# Nanobody design review: a bacterial DNA alkylation repair enzyme

The target is a bacterial DNA alkylation repair enzyme, possibly a single domain of it.

Target sequence: MAHFLDDDYDSAYPEMVAGLRSEEYYVNMMIAWYFATALAKQYESVLPYIEGKRLDDWTHNKAIQKSVESYRITDGQKKYLKSLKIARR

Starting nanobody sequence: EVQLVESGGGLVQAGGSLRLFCAASGFTFDNNLDAWLRQAPGKRREWVATILSDGTTYYADSVKDRFTISRDNAKNTVSLQMNSLKPEDTAIYFCARLEYEFTGSGVEFKIYWGQGTQVTVSS

The predicted pose of the binder on its target:
């Protein structure tokens, strides 16, 4: 599976990444980019991971931030994703 | 191209132990992590454990302190030591490798899975 999440997407692929819990900045940034890329390529299949809050709070919000910066995400998708952000404390 | 082959599955009594192995051949990017996931009958695949290239490990709460993921870089193998097994651990176990490389516009990812190995824990 190269350049992942194209037509060969398997719904199990995000499970490997969604389960990571790290205090390391670069690991969390990689996870955020993973889900941002996944949303841009396989929006409907990946969206449940965001709606279900499967990621750590920081990584969740960062993934949304990176997603809404993508030209591949429509304006409607951007609006909905922004509504899923978790309030910071 | 990366290929992953699992082995070590089988039937074991509750309270017993098994060690799973994942033999990896090749890789495309230098940055990677390896993971084990499992799928019980009628359930979605569940993340079990991850090991980063620097040796840092992460575990699902349900297996913490019972399972240990490790990597042997010389043999290019990843293993999962499973102790104190319960009937609830019955599943097909899959090893996976995520390879990644930062680009100017983001991160490029490649994901590889093995075909899985069956673990059955009887009461």

Every structure and outcome here comes from computational prediction, and none from an assay.

## CDR1 and CDR3 around target Met16 and Met30

Trial 1 makes Leu33→Gln in CDR1 of the starting design, which is the first baseline. The leucine only grazes target Leu20 and Met30. The substitution appears highly detrimental to predicted binding. The variant cannot be placed on the target with confidence, so its contacts are unknown, but a polar amide may be a poor match for these nonpolar neighbours.

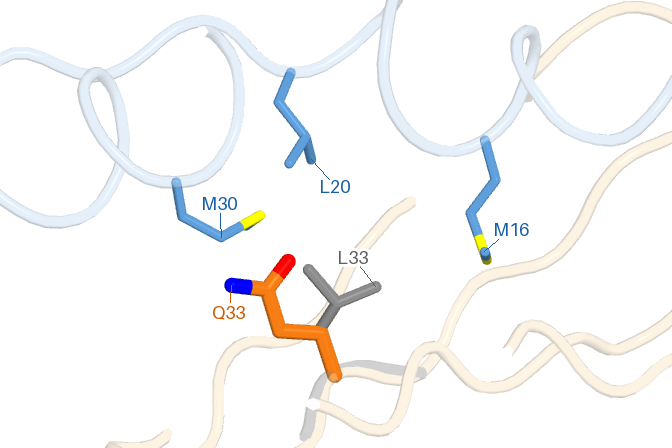
Leu33→Gln is overlaid on the earlier pose near target Met16, Leu20 and Met30, with the old side chain gray, the new one orange and target residues blue. Each close-up shows one of several predicted models, with close polar atoms joined by dashes; the text follows the consensus of the predictions, so the two can differ.

Trial 2 pairs Tyr100→Leu with Glu108→Leu in CDR3. The tyrosine rests on target Met30, while the glutamate has no stable partner on the target. The predicted effect on binding, judged against the baseline, is a large reduction. No reliable pose emerges, and this trial alone cannot divide the loss between the two substitutions.

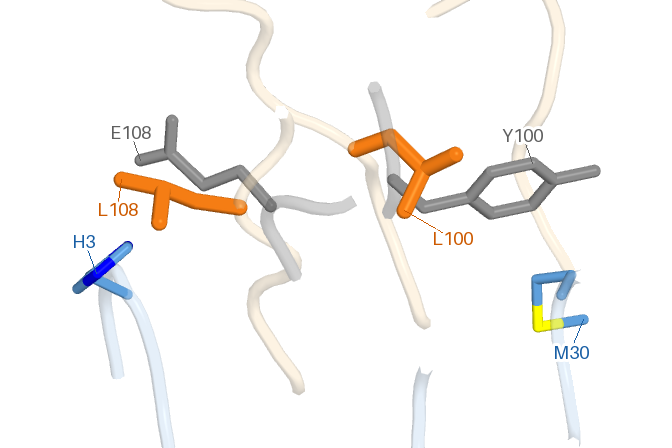
Tyr100→Leu and Glu108→Leu are overlaid on the earlier pose, with target His3 and Met30.

Trial 3 makes Ile111→His in CDR3, where the isoleucine lies among target Phe4, Tyr13, Met16 and Tyr34. With this substitution, the prediction suggests, the nanobody may well bind far more avidly. Histidine keeps the aromatic neighbours and adds a hydrogen bond to Tyr34, although its Met16 contact lapses, as does that of binder Arg45 with target Ala12. The site seems to prefer a compact polar side chain, perhaps because the target's tyrosines make it partly polar. His111 joins the baseline.

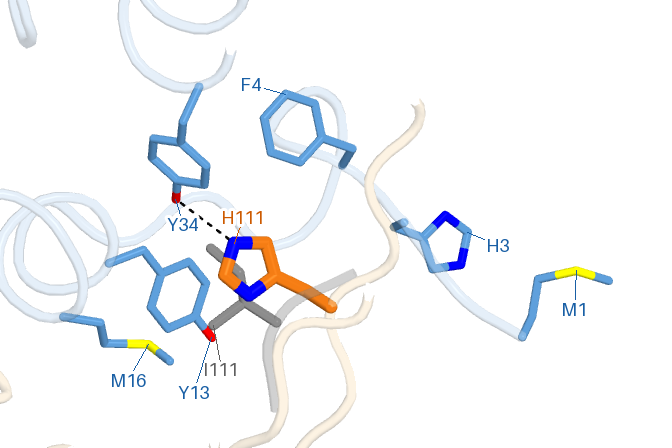
Ile111→His is shown among target Phe4, Tyr13, Met16 and Tyr34.

Trial 4 makes Leu33→Phe, replacing a leucine in faint contact with target Met16, Leu20 and Met30. The substitution appears detrimental to modelled binding and is dropped. The ring packs against those same residues, and binder Arg45 and Trp113 reach target Ala12, but binder Thr50 loses its hydrogen bond to the backbone of target Met16. The added bulk may shift the neighbouring interface at a cost that extra packing does not repay.

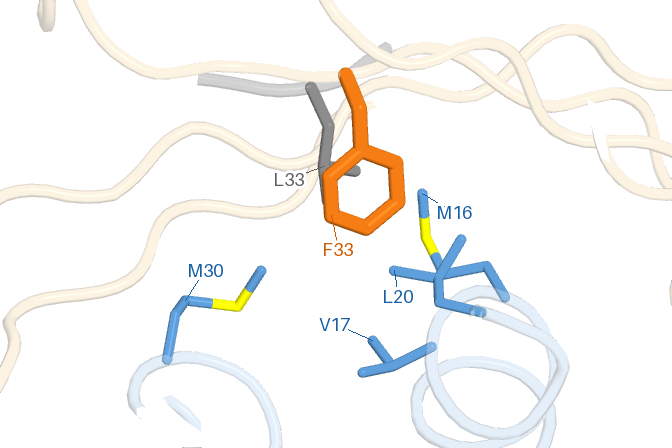
Leu33→Phe is shown beside target Met16, Val17, Leu20 and Met30.

## CDR3 and the target's aromatic patch

Trial 5 makes His111→Asn. The histidine touches target Phe4, Tyr13 and Tyr34 and hydrogen bonds to the last. The computed effect on binding is about neutral, and His111 stays. Asparagine retains only the Phe4 contact, so the Tyr34 hydrogen bond looks dispensable. Modest size and polarity, which the two side chains share, may matter more than any particular contact.

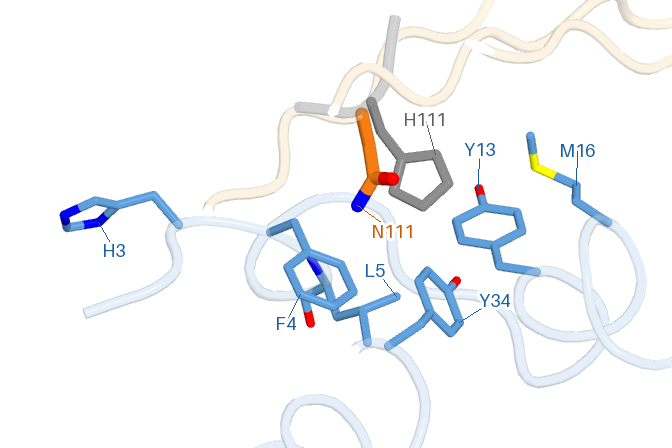
His111→Asn is shown with target Phe4, Tyr13, Met16 and Tyr34.

Trial 6 combines Ser105→Leu and His111→Trp in CDR3. The serine brushes target Trp33, and the histidine sits against target Phe4, Tyr13 and Tyr34. With both substitutions, the nanobody is expected to bind much less avidly. Leu105 still only brushes Trp33. Trp111 touches target His3, Tyr13, Met16, Val17 and Tyr34 and forms a backbone hydrogen bond with His3. However, binder Thr50 loses its bond to target Met16, and binder Ala96 and Leu98 part from target Met16 and Tyr34, respectively. Crowding by the indole is plausible, though neither substitution is tested alone.

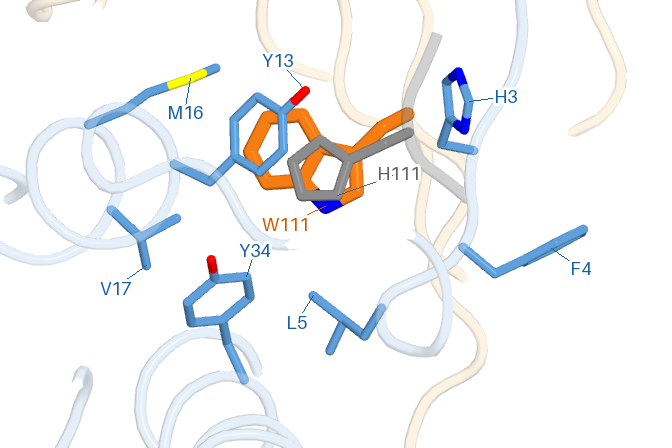
His111→Trp is shown with target His3, Tyr13, Met16, Val17 and Tyr34.

Trial 7 makes Phe109→Gln, replacing a CDR3 ring that lies against target Met30, Trp33 and Tyr34. In the model, this appears strongly detrimental to binding. Glutamine keeps only Tyr34, and binder Leu98 and His111 both lose hold of that tyrosine. A new backbone hydrogen bond from binder Arg97 to target Tyr13 does not compensate. The phenyl ring probably both covers this hydrophobic patch and positions its neighbours.

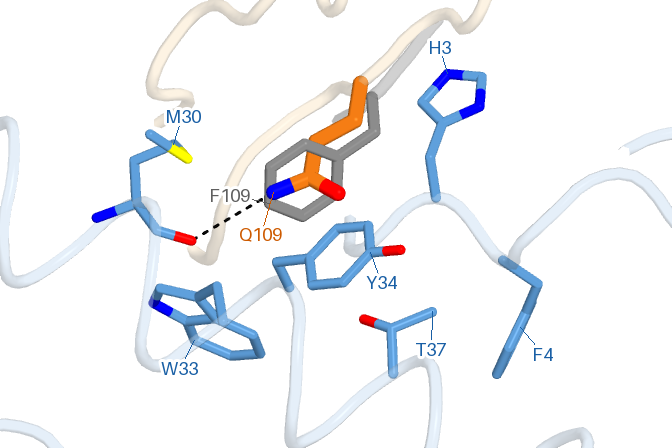
Phe109→Gln is shown against target Met30, Trp33 and Tyr34.

Trial 8 makes Tyr100→Leu alone, at the residue resting on target Met30. Its effect on predicted binding, relative to the baseline, is a large reduction. There is no dependable pose. This substitution is therefore damaging without the Glu108→Leu of trial 2, and hydrophobicity alone seems insufficient at position 100.

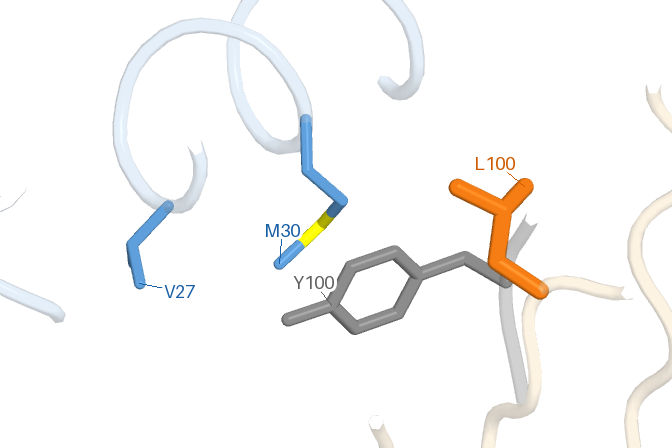
Tyr100→Leu is overlaid on the earlier pose near target Val27 and Met30.

## The Leu20 patch of the target and the neighbouring helix

Trial 9 joins Leu52→Gln in CDR2 with Ser105→Lys in CDR3. The leucine contacts target Leu20, and the serine skims target Trp33. With this pair, the nanobody may well bind far less avidly, according to the prediction. The complex has no trustworthy pose. Losing a nonpolar partner for Leu20 is one possible cause, but the new lysine could also contribute.

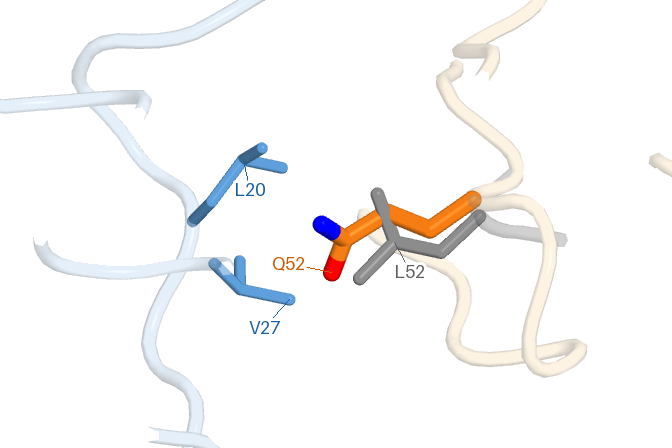
Leu52→Gln is overlaid on the earlier pose beside target Leu20 and Val27.

Trial 10 makes Phe109→Glu, again at the ring facing target Met30, Trp33 and Tyr34. The substitution appears severely detrimental to computed binding. The variant's placement is uncertain. As with glutamine, a polar side chain likely cannot replace the aromatic packing, and burying a charge would add to the cost.

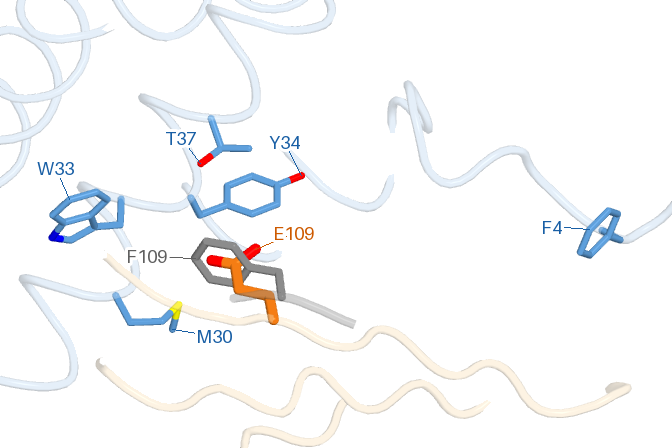
Phe109→Glu is shown with target Met30, Trp33 and Tyr34.

Trial 11 makes Tyr58→Ala in CDR2. The tyrosine leans on target Leu20 and hydrogen bonds to the backbone of target Arg21. Judged against the baseline, the predicted effect on binding is an improvement. Alanine gives up that bond but touches target Gly19 and Leu20, while binder Thr50, Leu52 and Lys110 gain packing with target Met16, Val27 and Phe4, respectively. Removing the ring may let CDR2 settle closer. Ala58 is carried forward with His111.

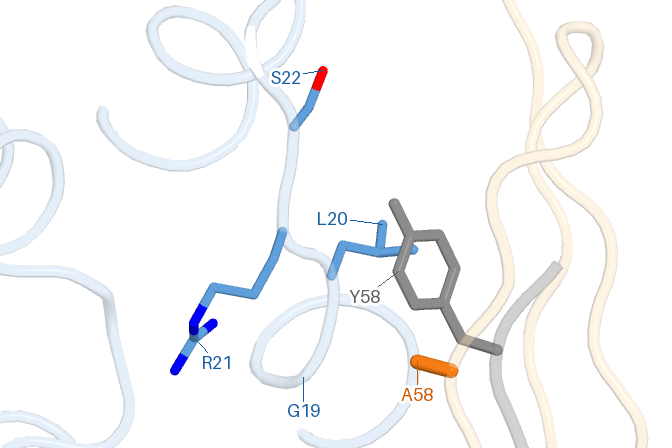
Tyr58→Ala is shown beside target Gly19, Leu20, Arg21 and Ser22.

Trial 12 combines Thr50→Ile in CDR2 with Phe109→Trp. The threonine contacts target Met16 and Leu20 and bonds to the Met16 backbone, while the phenylalanine covers target Met30, Trp33 and Tyr34. With these substitutions, the nanobody is predicted to bind much less avidly. Both new residues keep the same packing partners, but isoleucine has no hydroxyl for the hydrogen bond, and binder Ala58, Ala96 and Lys110 each lose a contact. The missing hydroxyl, the larger ring or both could be responsible.

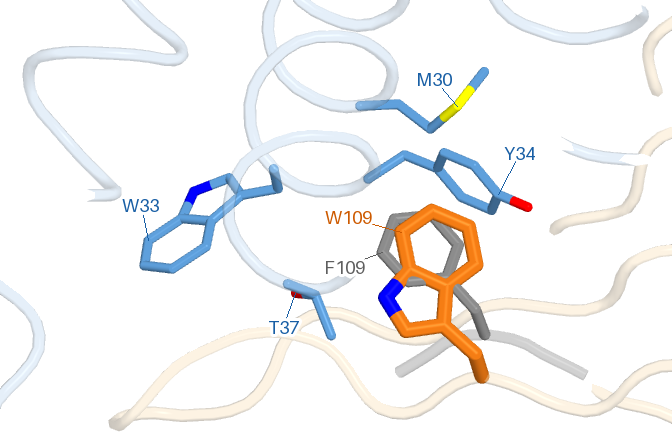
Phe109→Trp is shown against target Met30, Trp33, Tyr34 and Thr37.

Trial 13 makes Leu33→Tyr, at the CDR1 leucine lying just within reach of target Met16, Leu20 and Met30. This appears detrimental to predicted binding. Tyrosine packs against target Val17 and Leu20, and CDR3 picks up some contacts. Meanwhile, binder Arg45 loses a salt bridge with target Asp10, and binder Leu37 and Phe102 leave target Met16 and Met29, respectively. Taken with glutamine and phenylalanine, the result suggests a space suited to a medium nonpolar residue.

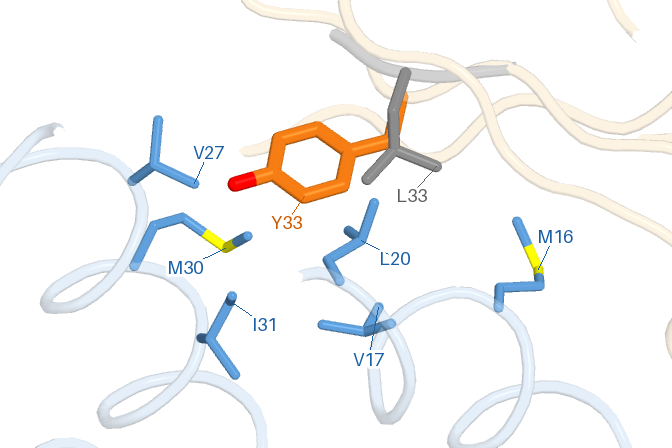
Leu33→Tyr is shown among target Met16, Val17, Leu20 and Met30.

Trial 14 pairs Leu52→Val in CDR2 with Arg97→Pro in CDR3. The leucine meets target Leu20 and Val27, whereas the arginine hardly reaches target Met16. The effect on modelled binding, compared with the baseline, is an improvement. Valine keeps both partners, and proline makes no lasting target contact. Binder Asp54 gains a hydrogen bond to target Ser22 and packing with target Glu24, although binder Thr50, Ala58 and Ala96 shed some packing. Valine may let CDR2 reseat, or proline may stiffen the base of CDR3, but their contributions cannot be separated. Both enter the baseline.

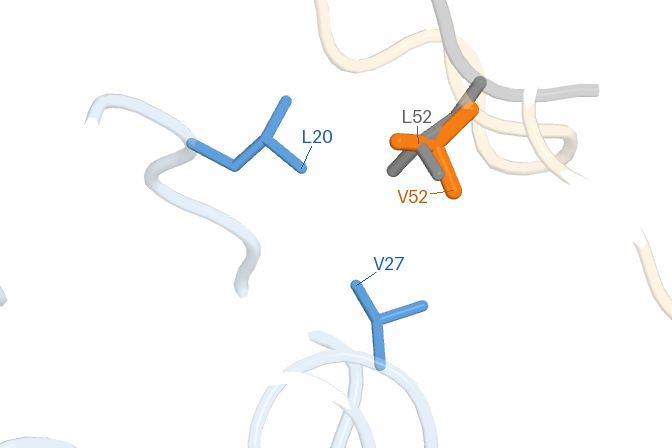
Leu52→Val is shown beside target Leu20 and Val27.

Trial 15 makes Asp54→Lys, at the CDR2 residue now engaging target Ser22 and Glu24. With lysine, the modelled nanobody may well bind much as before, and Asp54 stays. Lysine finds no steady partner, even with the acidic Glu24 nearby. The aspartate's contacts therefore seem to contribute little, which also makes them a doubtful explanation for trial 14.

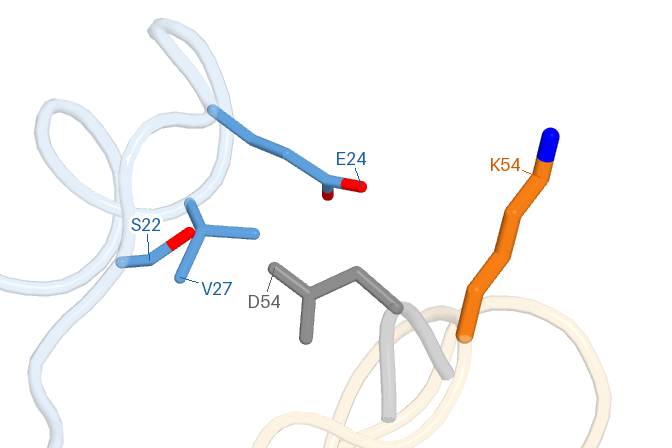
Asp54→Lys is shown near target Ser22, Glu24 and Val27.

## CDR3 from base to tip

Trial 16 makes His111→Pro. In this baseline, the histidine touches target His3, Tyr13, Met16 and Tyr34, hydrogen bonds to Tyr34, and pairs its backbone with that of His3. The substitution appears highly detrimental to predicted binding. Proline retains only Tyr13. The salt bridge from binder Arg45 to target Asp10 also goes, as does the hydrogen bond from binder Trp113 to target Tyr13. Proline lacks a backbone NH and restricts the chain, so it may distort this stretch as well as removing polarity.

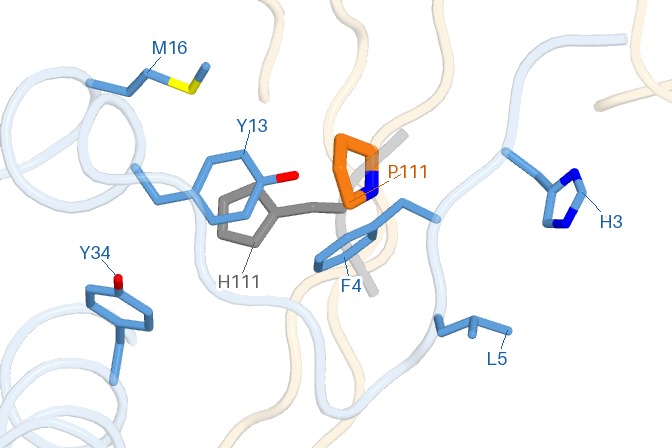
His111→Pro is shown with target His3, Tyr13, Met16 and Tyr34.

Trial 17 combines Tyr100→Phe and Phe102→Leu. Both original residues touch target Met30, and Phe102 also meets target Tyr26 and Met29. The computed effect on binding, against the baseline, is a large reduction. Phe100 stays on Met30, but Leu102 exchanges the old partners for target Trp33, and binder Trp113 loses its bond to target Tyr13. Loss of the ring at 102 is a plausible cause, though the hydroxyl at 100 may matter too.

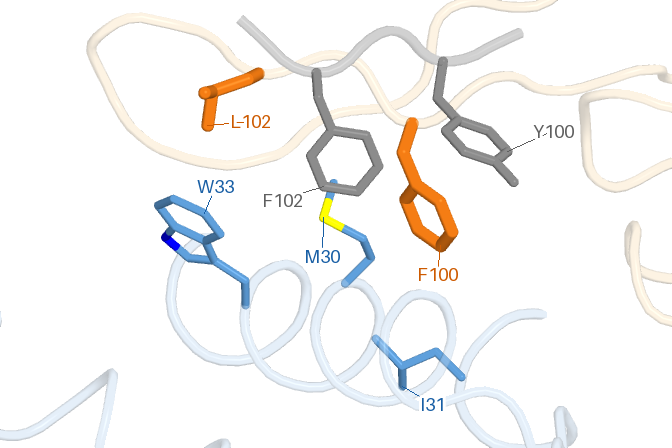
Tyr100→Phe and Phe102→Leu are shown with target Met30, Ile31 and Trp33, with the old binder overlaid on the new pose.

Trial 18 makes Gly106→Phe, where the glycine has only marginal contact with target Trp33. With this substitution, the nanobody is expected to bind about as before, so Gly106 remains. The new ring packs against Trp33, and further contacts appear elsewhere, while binder Trp113 loses its bond to target Tyr13. The gains and the loss may offset each other, but the contacts do not settle this.

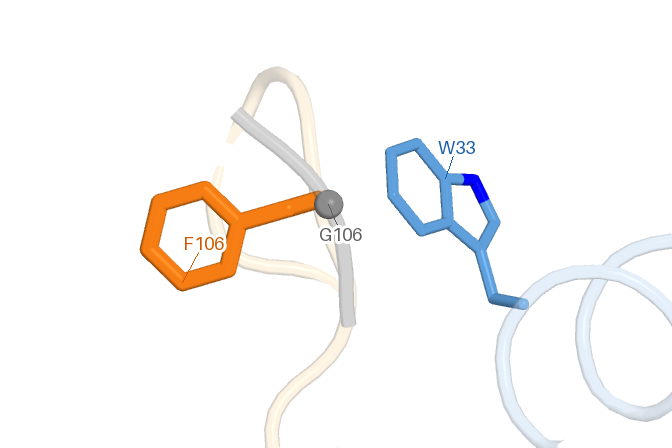
Gly106→Phe is shown beside target Trp33.

## The whole interface

The best design overall comes from trial 14. It carries Leu52→Val, Tyr58→Ala, Arg97→Pro and Ile111→His, and its predicted binding is far better than that of the starting design.

Final sequence: EVQLVESGGGLVQAGGSLRLFCAASGFTFDNNLDAWLRQAPGKRREWVATIVSDGTTAYADSVKDRFTISRDNAKNTVSLQMNSLKPEDTAIYFCAPLEYEFTGSGVEFKHYWGQGTQVTVSS

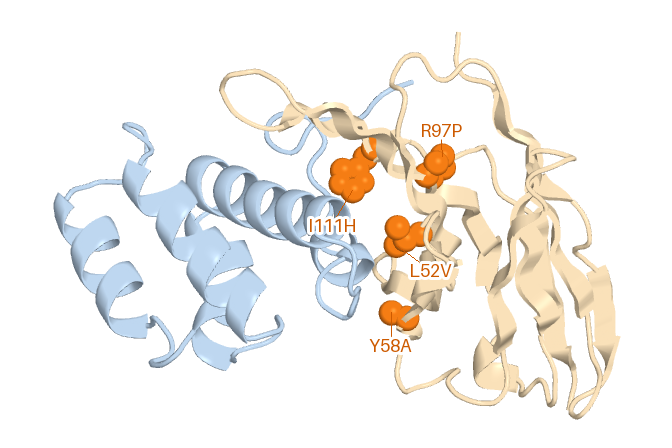
The final complex is shown with the target pale blue, the binder pale orange and the side chains that differ from the start as orange spheres.

The predictions favor an aromatic CDR3 over the target helix bearing Met30, Trp33 and Tyr34. Binder Tyr100 and Phe109 have the clearest support: leucine at 100, or glutamine or glutamate at 109, is very costly. Phe102 looks worth keeping, although it is changed only in a pair. At binder position 111, the predictions favor a compact polar residue, histidine or asparagine, over isoleucine, proline and possibly tryptophan.

Around target Met16 and Leu20, they favor modest side chains on the binder. Leucine suits position 33 better than glutamine, phenylalanine or tyrosine, and alanine suits 58 better than tyrosine. Thr50, Val52 and Pro97 are supported only by paired substitutions. Framework residues Leu37, Arg45, Trp47 and Trp113 also contact the target but are untested, while positions 54 and 106 each tolerate the one replacement tried. Adding bulk merely to gain contacts is best avoided, since no variant that introduces phenylalanine, tyrosine or tryptophan improves predicted binding.